The target is a DUF4296 domain-containing protein from Flavobacterium. The site is a largely helical surface bordered by loops, approached here by a 94-residue minibinder. All structures and binding outcomes come from a prediction model, and none has been measured in an assay.

Target sequence: MKTGLALLSFLFLLTSCKDTGISKPKNLIEEDKMVDIIYDLALLEGIKVHNPANLQNVNSNEFVCKKYKIDSLQFVKSTQFYASDISNYKKMYEEVGKRIEKNKSYLDSIESKANKK

Starting binder: NEEVEKKVEELFNDGYKLIGFLALLKEDEDNGIVSIYEAYVLRKDDKVAMVYVIYRQDKNDEDAEPEVIVRKDYYDADDLEDALQEYRKEMRSQ

This is the structural model for those sequences.
């Protein structure tokens, strides 16, 4: 029974009196920078969905790793560290949403000015 | 989660490269459940591995540890676009 085995594993970890949670990685990506990266990945995913022929071969994670000067393992460890506090991780995704809305308003303003010229 | 790091590190050691990360936050108002869905997409030549992670937490029991479900599946690279389209459809249908 998969569920029963998983529950027993968690109970053993709790009863061992040791913290088996995710340790902070040495190269933890700062929270605001992680939000920037997740935001860029969400945008690239949206572009791929709407324009697949031109961007199907674009490696989105390679792009953000170059842009932010990080590596893929650093990214994975950082996401798992932030996910270890799920309430805060939820807030990070909510902040991504706020940034999307804020940037849409800014881009609409720039487009409005460009169109008047 | 250590299980996610372990699965992804094993794939890195096998020569896979991370090529995508998809995430979705969902709230089930009827059941009071908050869910975060993640997919790490990795590729090596003609093979793709996807590491799926689901975090679930009852909004009314924030002191309880969230349920974490981790799964790893493999695909031929030719199937990647179909697999991603099905995953994206699931995300949008919610």
């Amino acid at each position: 029974m998969k569920t029963g085995l998983a529950l027993l594993s968690f109970l053993f970890l709790l009863t061992s009196c040791k913290d088996t949670g995710i340790s902070k990685p040495k190269n933890l990506i700062e929270e605001d920078k992680m939000v920037d990266i997740i935001y860029d990945l969400a945008l690239l995913e949206g572009i791929k969905v709407h324009n697949p022929a031109n961007l199907q071969n674009v490696n989105s994670n390679e792009f953000v790793c170059k842009k932010y000067k990080i590596d893929s393992l650093q990214f994975v460890k950082s996401t798992q560290f932030y996910a270890s506090d799920i309430s805060n991780y939820k807030k990070m995704y909510e902040e991504v949403g706020k940034r999307i809305e804020k940037n849409k308003s800014y881009l609409d303003s720039i487009e409005s000015k460009a169109n008047k010229k | 989660n250590e299980e996610v790091e372990k699965k992804v590190e094993e794939l890195f050691n096998d020569g896979y490269k991370l090529i995508g990360f998809l995430a979705l936050l969902k709230e089930d108002e009827d059941n009071g459940i908050v869910s975060i869905y993640e997919a790490y997409v990795l590729r090596k030549d003609d093979k793709v591995a996807m590491v799926y992670v689901i975090y679930r937490q009852d909004k009314n029991d924030e002191d309880a540890e969230p349920e974490v479900i981790v799964r790893k599946d493999y695909y031929d690279a030719d199937d990647l676009e179909d697999a991603l389209q099905e995953y994206r459809k699931e995300m949008r249908s919610q």

At the outset, the binder's first helix lies against target S72, L73, V76, K77 and Q80. Its first strand runs from target N59 and N61 past F75 and L41 to K90 and Y93. Its next strands cover target T79, A83, I86 and Y89, and its second helix reaches target E45 and V49. Each round changes the parent sequence, meaning the best design so far.

## Round 1: strand 1 and helix 2

With G20S/K89R in place, predicted binding is stronger than for the parent sequence. Binder G20 offers only a backbone hydrogen bond to target N61, whereas serine adds a hydroxyl that bonds to target E45 and K48. Next door, binder I19 gains backbone pairing with target S60 and N61. Binder position 89 makes no lasting contact either way, so serine is the likelier contributor, though it is not tested alone. Both changes carry forward.

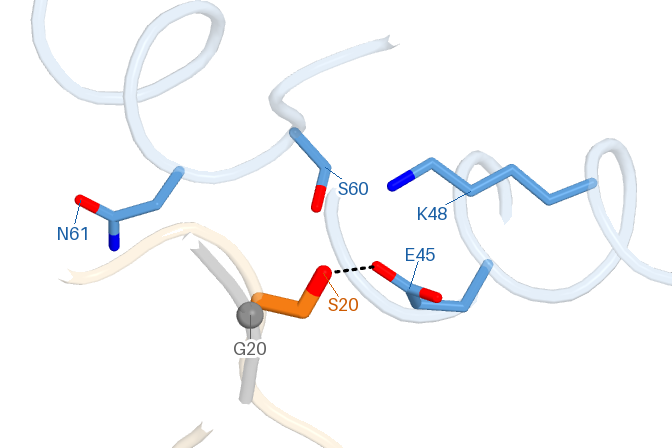
G20S, with the old residue in gray, the new one in orange, and target E45, K48, S60 and N61 in blue. The close-ups each come from a single predicted structure, whose polar contacts are dashed; the text follows the consensus of the predictions, so the two can differ.

## Round 2: strand 1 and a loop

If A23V/E62N goes ahead, the parent sequence is expected to be much the better binder. Valine meets target Y93 as alanine does, and binder position 62 loses only a glancing contact with target S87. Elsewhere, binder S20 loses its hydrogen bonds and L18 leaves target F75. The branched valine may disturb how the strand sits, but the local contacts explain little.

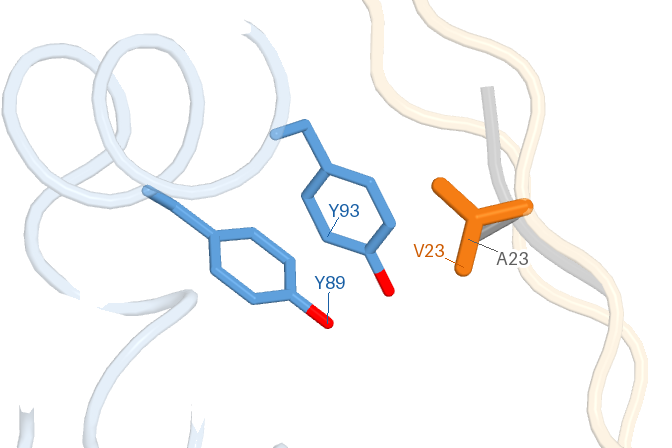
A23V beside target Y89 and Y93, with the old binder laid onto the new pose.

## Round 3: both helices and strand 1

By the model's reckoning, V4T/I19L/R88Y gives a far weaker binder than the parent sequence. Binder T4 keeps valine's contact with target Q80. Leucine at 19 still touches target N59 and pairs with N61, but its backbone bonding to S60 is gone. Tyrosine at 88 retains neither arginine's salt bridge to target E45 nor its contact with V49. Leaving that acid without its positive partner is a plausible cost.

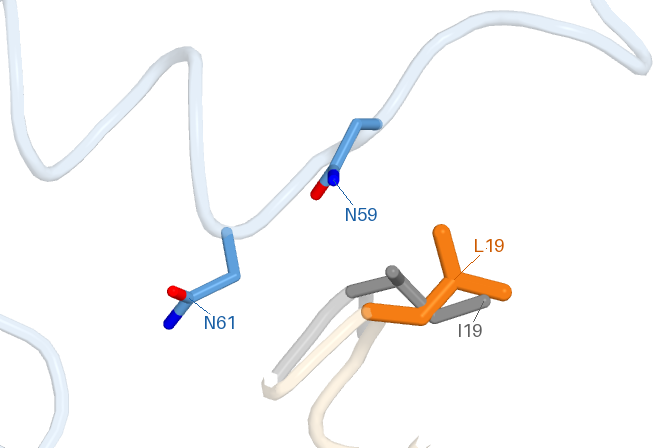
I19L beside target N59 and N61.

## Round 4: helix 1, strands 1 and 2

Grafting F12S/I19N/I36W onto the parent sequence greatly loosens its predicted grip. Serine is too small to replace binder F12's ring against target S72, L73 and V76. Asparagine at 19 keeps only the backbone pairing with target N61. Tryptophan at 36 merely brushes target I86, where isoleucine rests against Y89 and Y93. The pose shifts, probably because nonpolar contacts fail across the interface together.

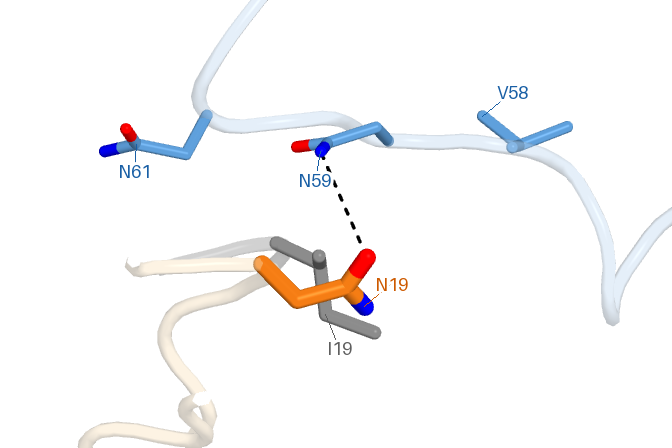
I19N near target V58, N59 and N61.

## Round 5: helix 1, strand 2 and a loop

For E9D/E38Q/E62K, the predicted verdict is strongly unfavorable. The shorter aspartate at binder position 9 keeps the salt bridge to target K77 but no longer reaches L73. Glutamine at 38 still hydrogen-bonds to target Y89, without glutamate's close packing there or its bond to Y93. Lysine at 62 finds no partner, and binder S20 loses its bonds to target E45 and K48. No single loss clearly accounts for the drop.

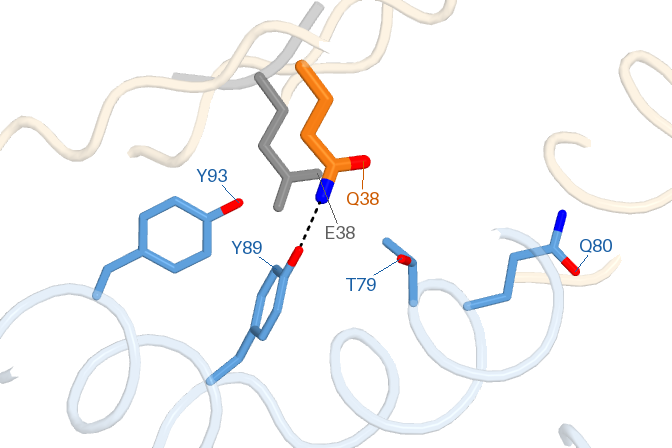
E38Q among target T79, Q80, Y89 and Y93.

## Round 6: helix 1, strands 1 and 3

With V8M/L18T/Y55I in place, modelled binding is weaker than for the parent sequence. Methionine keeps valine's contact with target V76. Threonine at 18, smaller and more polar than leucine, holds target N61 but loses S72 and F75, and binder I19 stops pairing with N61. Isoleucine at 55 meets target I86 and Y89, giving up tyrosine's contact with A83 and hydrogen bond to Q80. Reduced coverage at 18 and 55 may outweigh the gains.

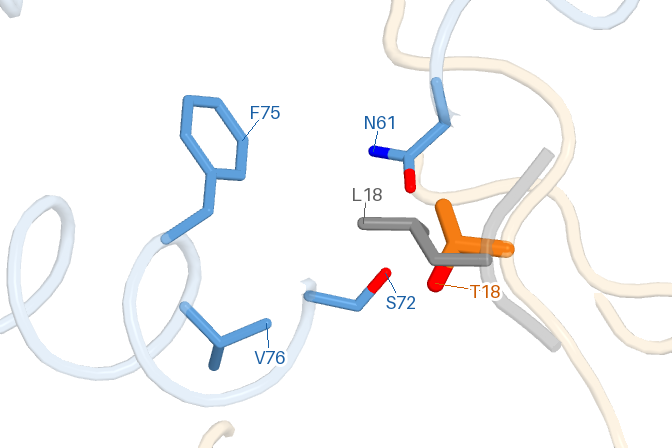
L18T beside target N61, S72, F75 and V76.

## Round 7: the same helix and strands

If F12Y/A23F/Y55R goes ahead, the parent sequence is roughly matched in predicted binding. Tyrosine at 12 keeps target L73, hydrogen-bonds to S72 and loses V76. Phenylalanine at 23 extends beyond target Y93 to the nonpolar I38 and A42. Arginine at 55 reproduces tyrosine's contacts, its long stem suiting target A83 and I86 and its polar end Q80. Gains and losses may cancel, and the parent sequence stays.

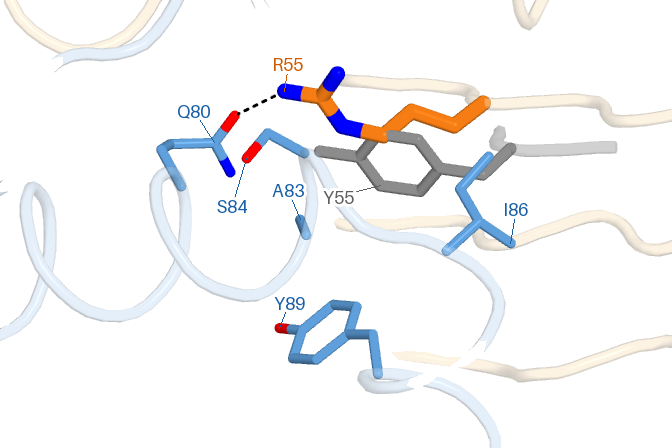
Y55R among target Q80, A83, S84, I86 and Y89.

## Round 8: strands 1 and 2 and a loop

The model rates I19V/E38D/P66K a weaker binder than the parent sequence. Valine at 19 preserves the contact with target N59 and the backbone pairing with S60 and N61. Aspartate at 38 still bonds to target Y89 and Y93, and lysine at 66 touches target I86 as proline does. With so much retained, the contacts do not explain the decline, although removing proline may loosen the binder's loop.

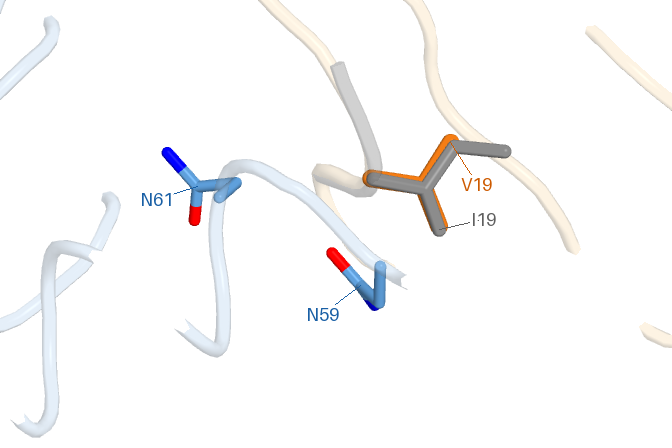
I19V beside target N59 and N61.

## Round 9: across the sheet

Grafting L22I/E38N/Y55L onto the parent sequence sharply weakens its computed hold. Isoleucine at binder position 22 branches closer to the backbone than leucine and loses contact with target E45. Asparagine at 38 keeps target Y89 but drops the bond to Y93. Leucine at 55 retains only target A83, losing Q80 and I86. Binder I19 also loses its pairing with target S60 and N61, suggesting a less well seated sheet.

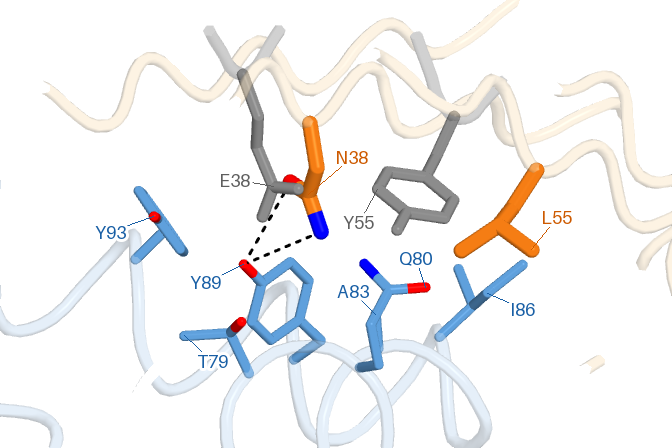
E38N and Y55L near target T79, Q80, A83, I86, Y89 and Y93.

## Round 10: strands 1 and 2

For L25Y/E27K/E38N, the modelled binding verdict is unfavorable. Tyrosine at 25 keeps target K90 but loses leucine's contact with Y93. Lysine at 27 removes an acid from beside target E94, but also forfeits the salt bridge to K90, which may matter more. Asparagine at 38 again holds only target Y89. Binder Y40 and Y55 both lose hydrogen bonds to target Q80.

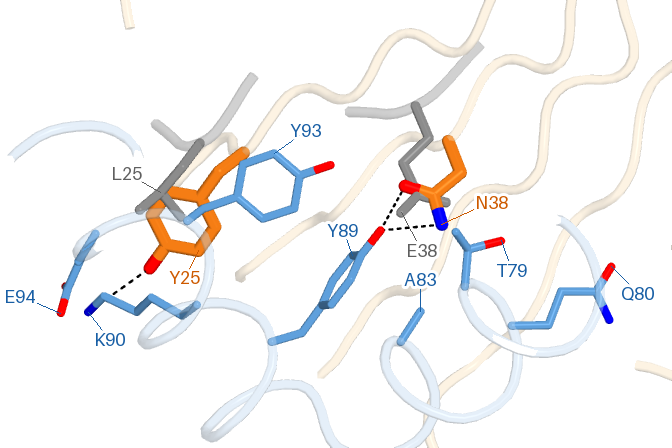
E38N and L25Y near target Q80, Y89, K90, Y93 and E94.

## Round 11: helix 1 and strand 1

With E5N/L18F/A23S in place, predicted binding falls far below that of the parent sequence. Asparagine at 5 keeps target Q80 but loses K77. Phenylalanine at 18 retains leucine's partners and adds target V76, while serine at binder position 23 still meets target Y93. However, binder E9 leaves target L73 and I19 stops pairing with S60. The larger ring may displace its neighbors, though the other changes could equally be responsible.

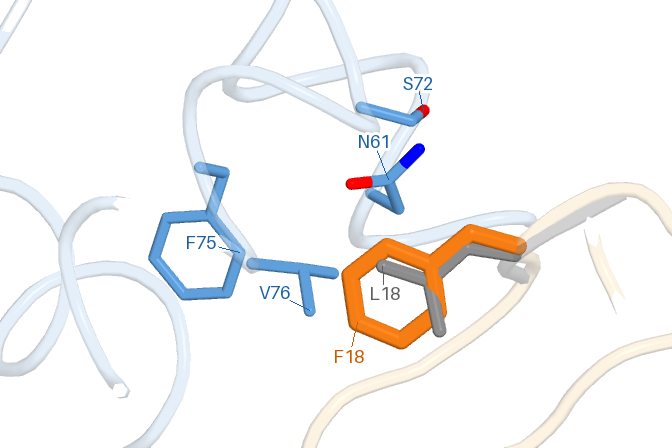
L18F among target N61, S72, F75 and V76.

## Round 12: along the first two strands

If E27I/I36R/Y40R goes ahead, the parent sequence is predicted to bind far better. The model cannot place this variant reliably, so its contacts are unknown. The changes remove binder E27's salt bridge to target K90, I36's nonpolar surface against Y89 and Y93, and Y40's ring against V76, with its bonds to T79 and Q80. The new arginines probably suit this partly hydrophobic face poorly, especially with target K90 nearby.

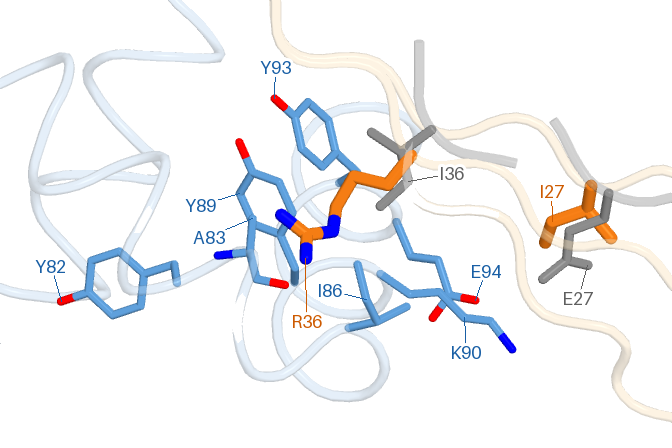
I36R and E27I near target I86, Y89, K90, Y93 and E94, with the variant laid onto the earlier design's pose.

## Round 13: the N-terminus and helix 2

By the model's reckoning, N1Y/E2H/R88L binds much more weakly than the parent sequence. Tyrosine at 1 exchanges a backbone bond to target Q80 for contact with target I22 and S84. Histidine at 2, like glutamate, only grazes target G21 and I22. Leucine at 88 keeps target V49 but cannot form the salt bridge to E45. That loss recurs from round 3, which points to the arginine without isolating it.

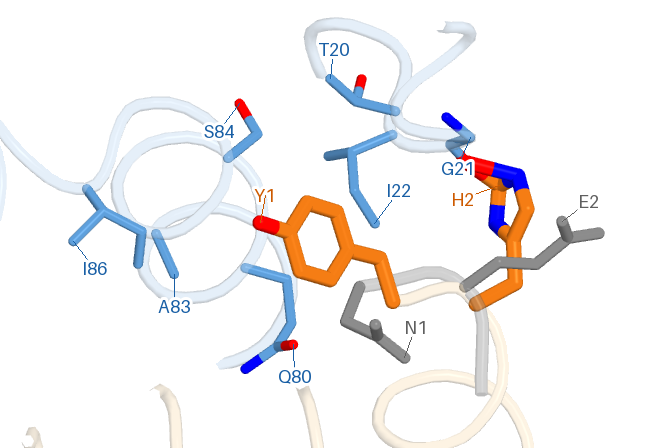
N1Y and E2H near target G21, I22, Q80 and S84.

## Round 14: acids on the sheet

Grafting E27M/E38D onto the parent sequence loosens its predicted grip. Methionine at 27 offers nothing in place of the salt bridge to target K90. Aspartate at 38 keeps the hydrogen bonds to target Y89 and Y93, but now leans on Y93 instead of Y89. The pose shifts and binder L18 leaves target F75. As in rounds 10 and 12, the missing charge pair is a reasonable suspect.

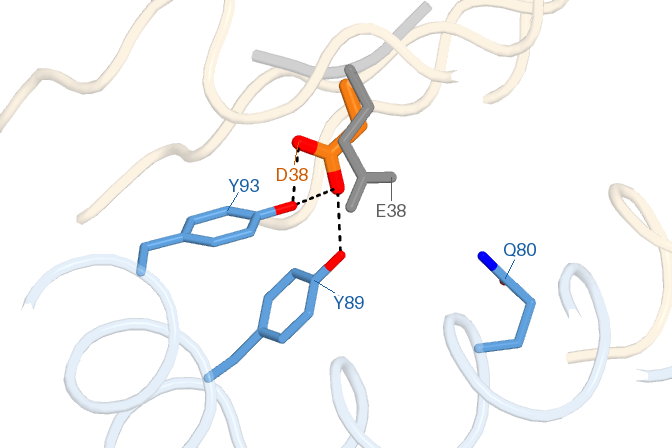
E38D beside target Q80, Y89 and Y93.

## Round 15: the sheet and helix 2

For L25I/E38N/E81P, the predicted verdict is favorable. Isoleucine at 25 keeps leucine's contacts with target K90 and Y93, and its branching suits a strand. Asparagine at 38 holds target Y89 and gives up Y93, as before. Proline at 81 just brushes target Q56, where glutamate makes no lasting contact. Binder L18 gains a backbone bond to target N59, while S20 loses its bond to K48. The contacts do not single out a cause, and all three changes carry forward.

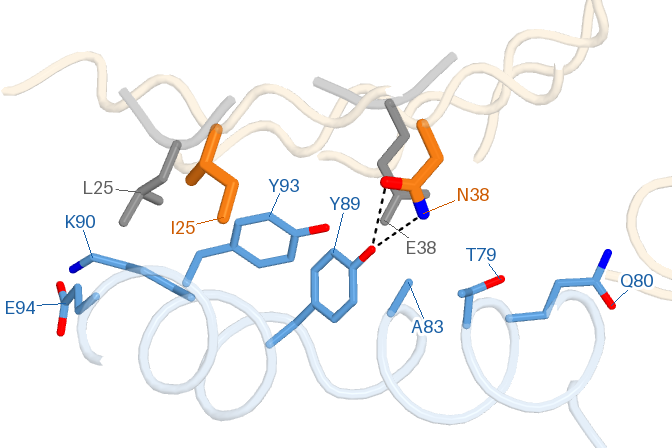
E38N and L25I near target Y89, K90, Y93 and E94.

## Round 16: a loop, strand 4 and helix 2

With E65P/V68I/R92L in place, computed binding is stronger than for the parent sequence. Proline at 65 gives up a faint contact with target G21 and may stiffen the binder's loop. Isoleucine at 68 reaches target I22, and leucine at 92 settles against target G46 and V49, where neither old residue holds a contact. Added nonpolar coverage at opposite edges probably helps, even though binder L18's bond to target N59 disappears. All three changes carry forward.

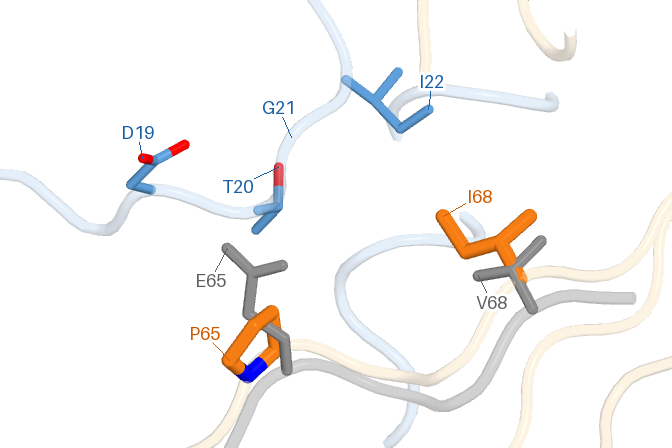
E65P and V68I beside target D19, T20, G21 and I22.

## Round 17: helix 1 and strand 2

If E5V/V34L goes ahead, the parent sequence is expected to remain by far the better binder. Binder E5 now lies against target I22 and S23, hydrogen-bonding to the backbone and side chain of S23. Valine cannot make those bonds and instead meets target K77 and Q80, while binder F12 loses V76. Leucine at 34 keeps target I86 and adds K90. Binder Y40 and Y55 bond to target Q80 again, apparently without making up for the lost loop anchor.

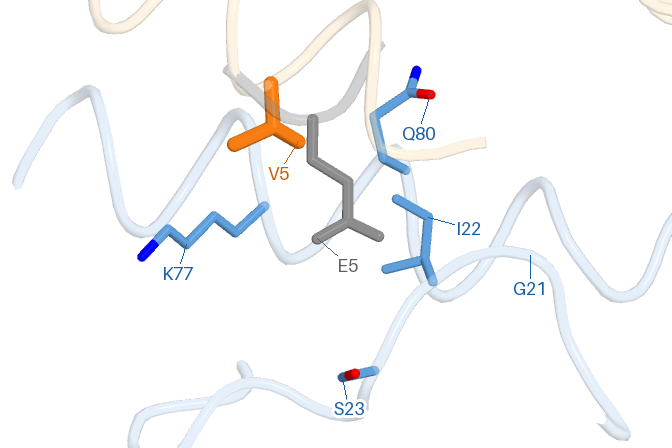
E5V near target G21, I22, S23, K77 and Q80.

## Round 18: the N-terminus, strands 1 and 3

The model judges E2D/L22I/Y55L a weaker binder than the parent sequence. Neither acid at binder position 2 holds a contact. As in round 9, isoleucine at 22 loses target E45 and leucine at 55 keeps only A83, here giving up S84 and I86. Binder E5 also leaves target I22 and the S23 backbone. The repeat implicates L22I or Y55L, but does not separate them.

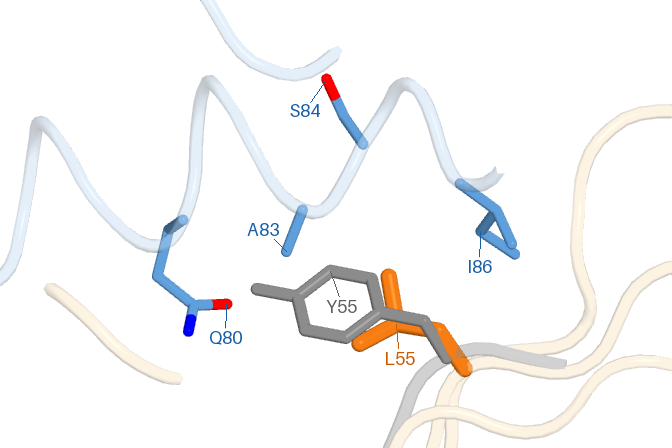
Y55L beside target Q80, A83, S84 and I86.

## What the target wants

The best design comes from round 16 and is predicted to bind far better than the start, with a confidently modelled interface. It carries G20S/L25I/E38N/E65P/V68I/E81P/K89R/R92L.

Final binder: NEEVEKKVEELFNDGYKLISFLALIKEDEDNGIVSIYNAYVLRKDDKVAMVYVIYRQDKNDEDAPPEIIVRKDYYDADDLPDALQEYRREMLSQ

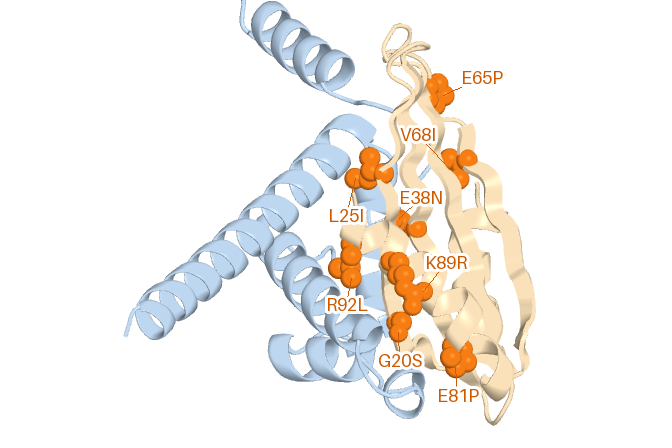
The final complex, with the target in pale blue, the binder in pale orange, and side chains that differ from the start as orange spheres.

Changes always come in groups, so preferences at single positions remain inferences. The predictions favor a broad nonpolar core, with binder V8, F12, L18, F21 and Y40 covering target L41, L73, F75 and V76. Binder I25 and I36 extend it over target I86, Y89 and Y93. Position 55 appears to need a side chain that spans target A83 and I86, as tyrosine and arginine do. At the edges, the favored design adds binder I68 against target I22 and L92 against target G46 and V49.

The predictions also favor well-placed polar partners: binder S20 and R88 for target E45, binder E27 for target K90, and binder E5 for target S23. Binder N38 hydrogen-bonds to target Y89, and I19 pairs its backbone with target S60 and N61. Hydrogen bonds to target K48's side chain, Q80 and Y93 look dispensable, since the best design does without them.

They disfavor removing the charges at binder positions 27 and 88, putting small polar residues at 12 or 18, placing arginines at 36 and 40, and combining L22I with Y55L. New contacts seldom seem to pay when they come with a disturbed first strand or the loss of an existing anchor.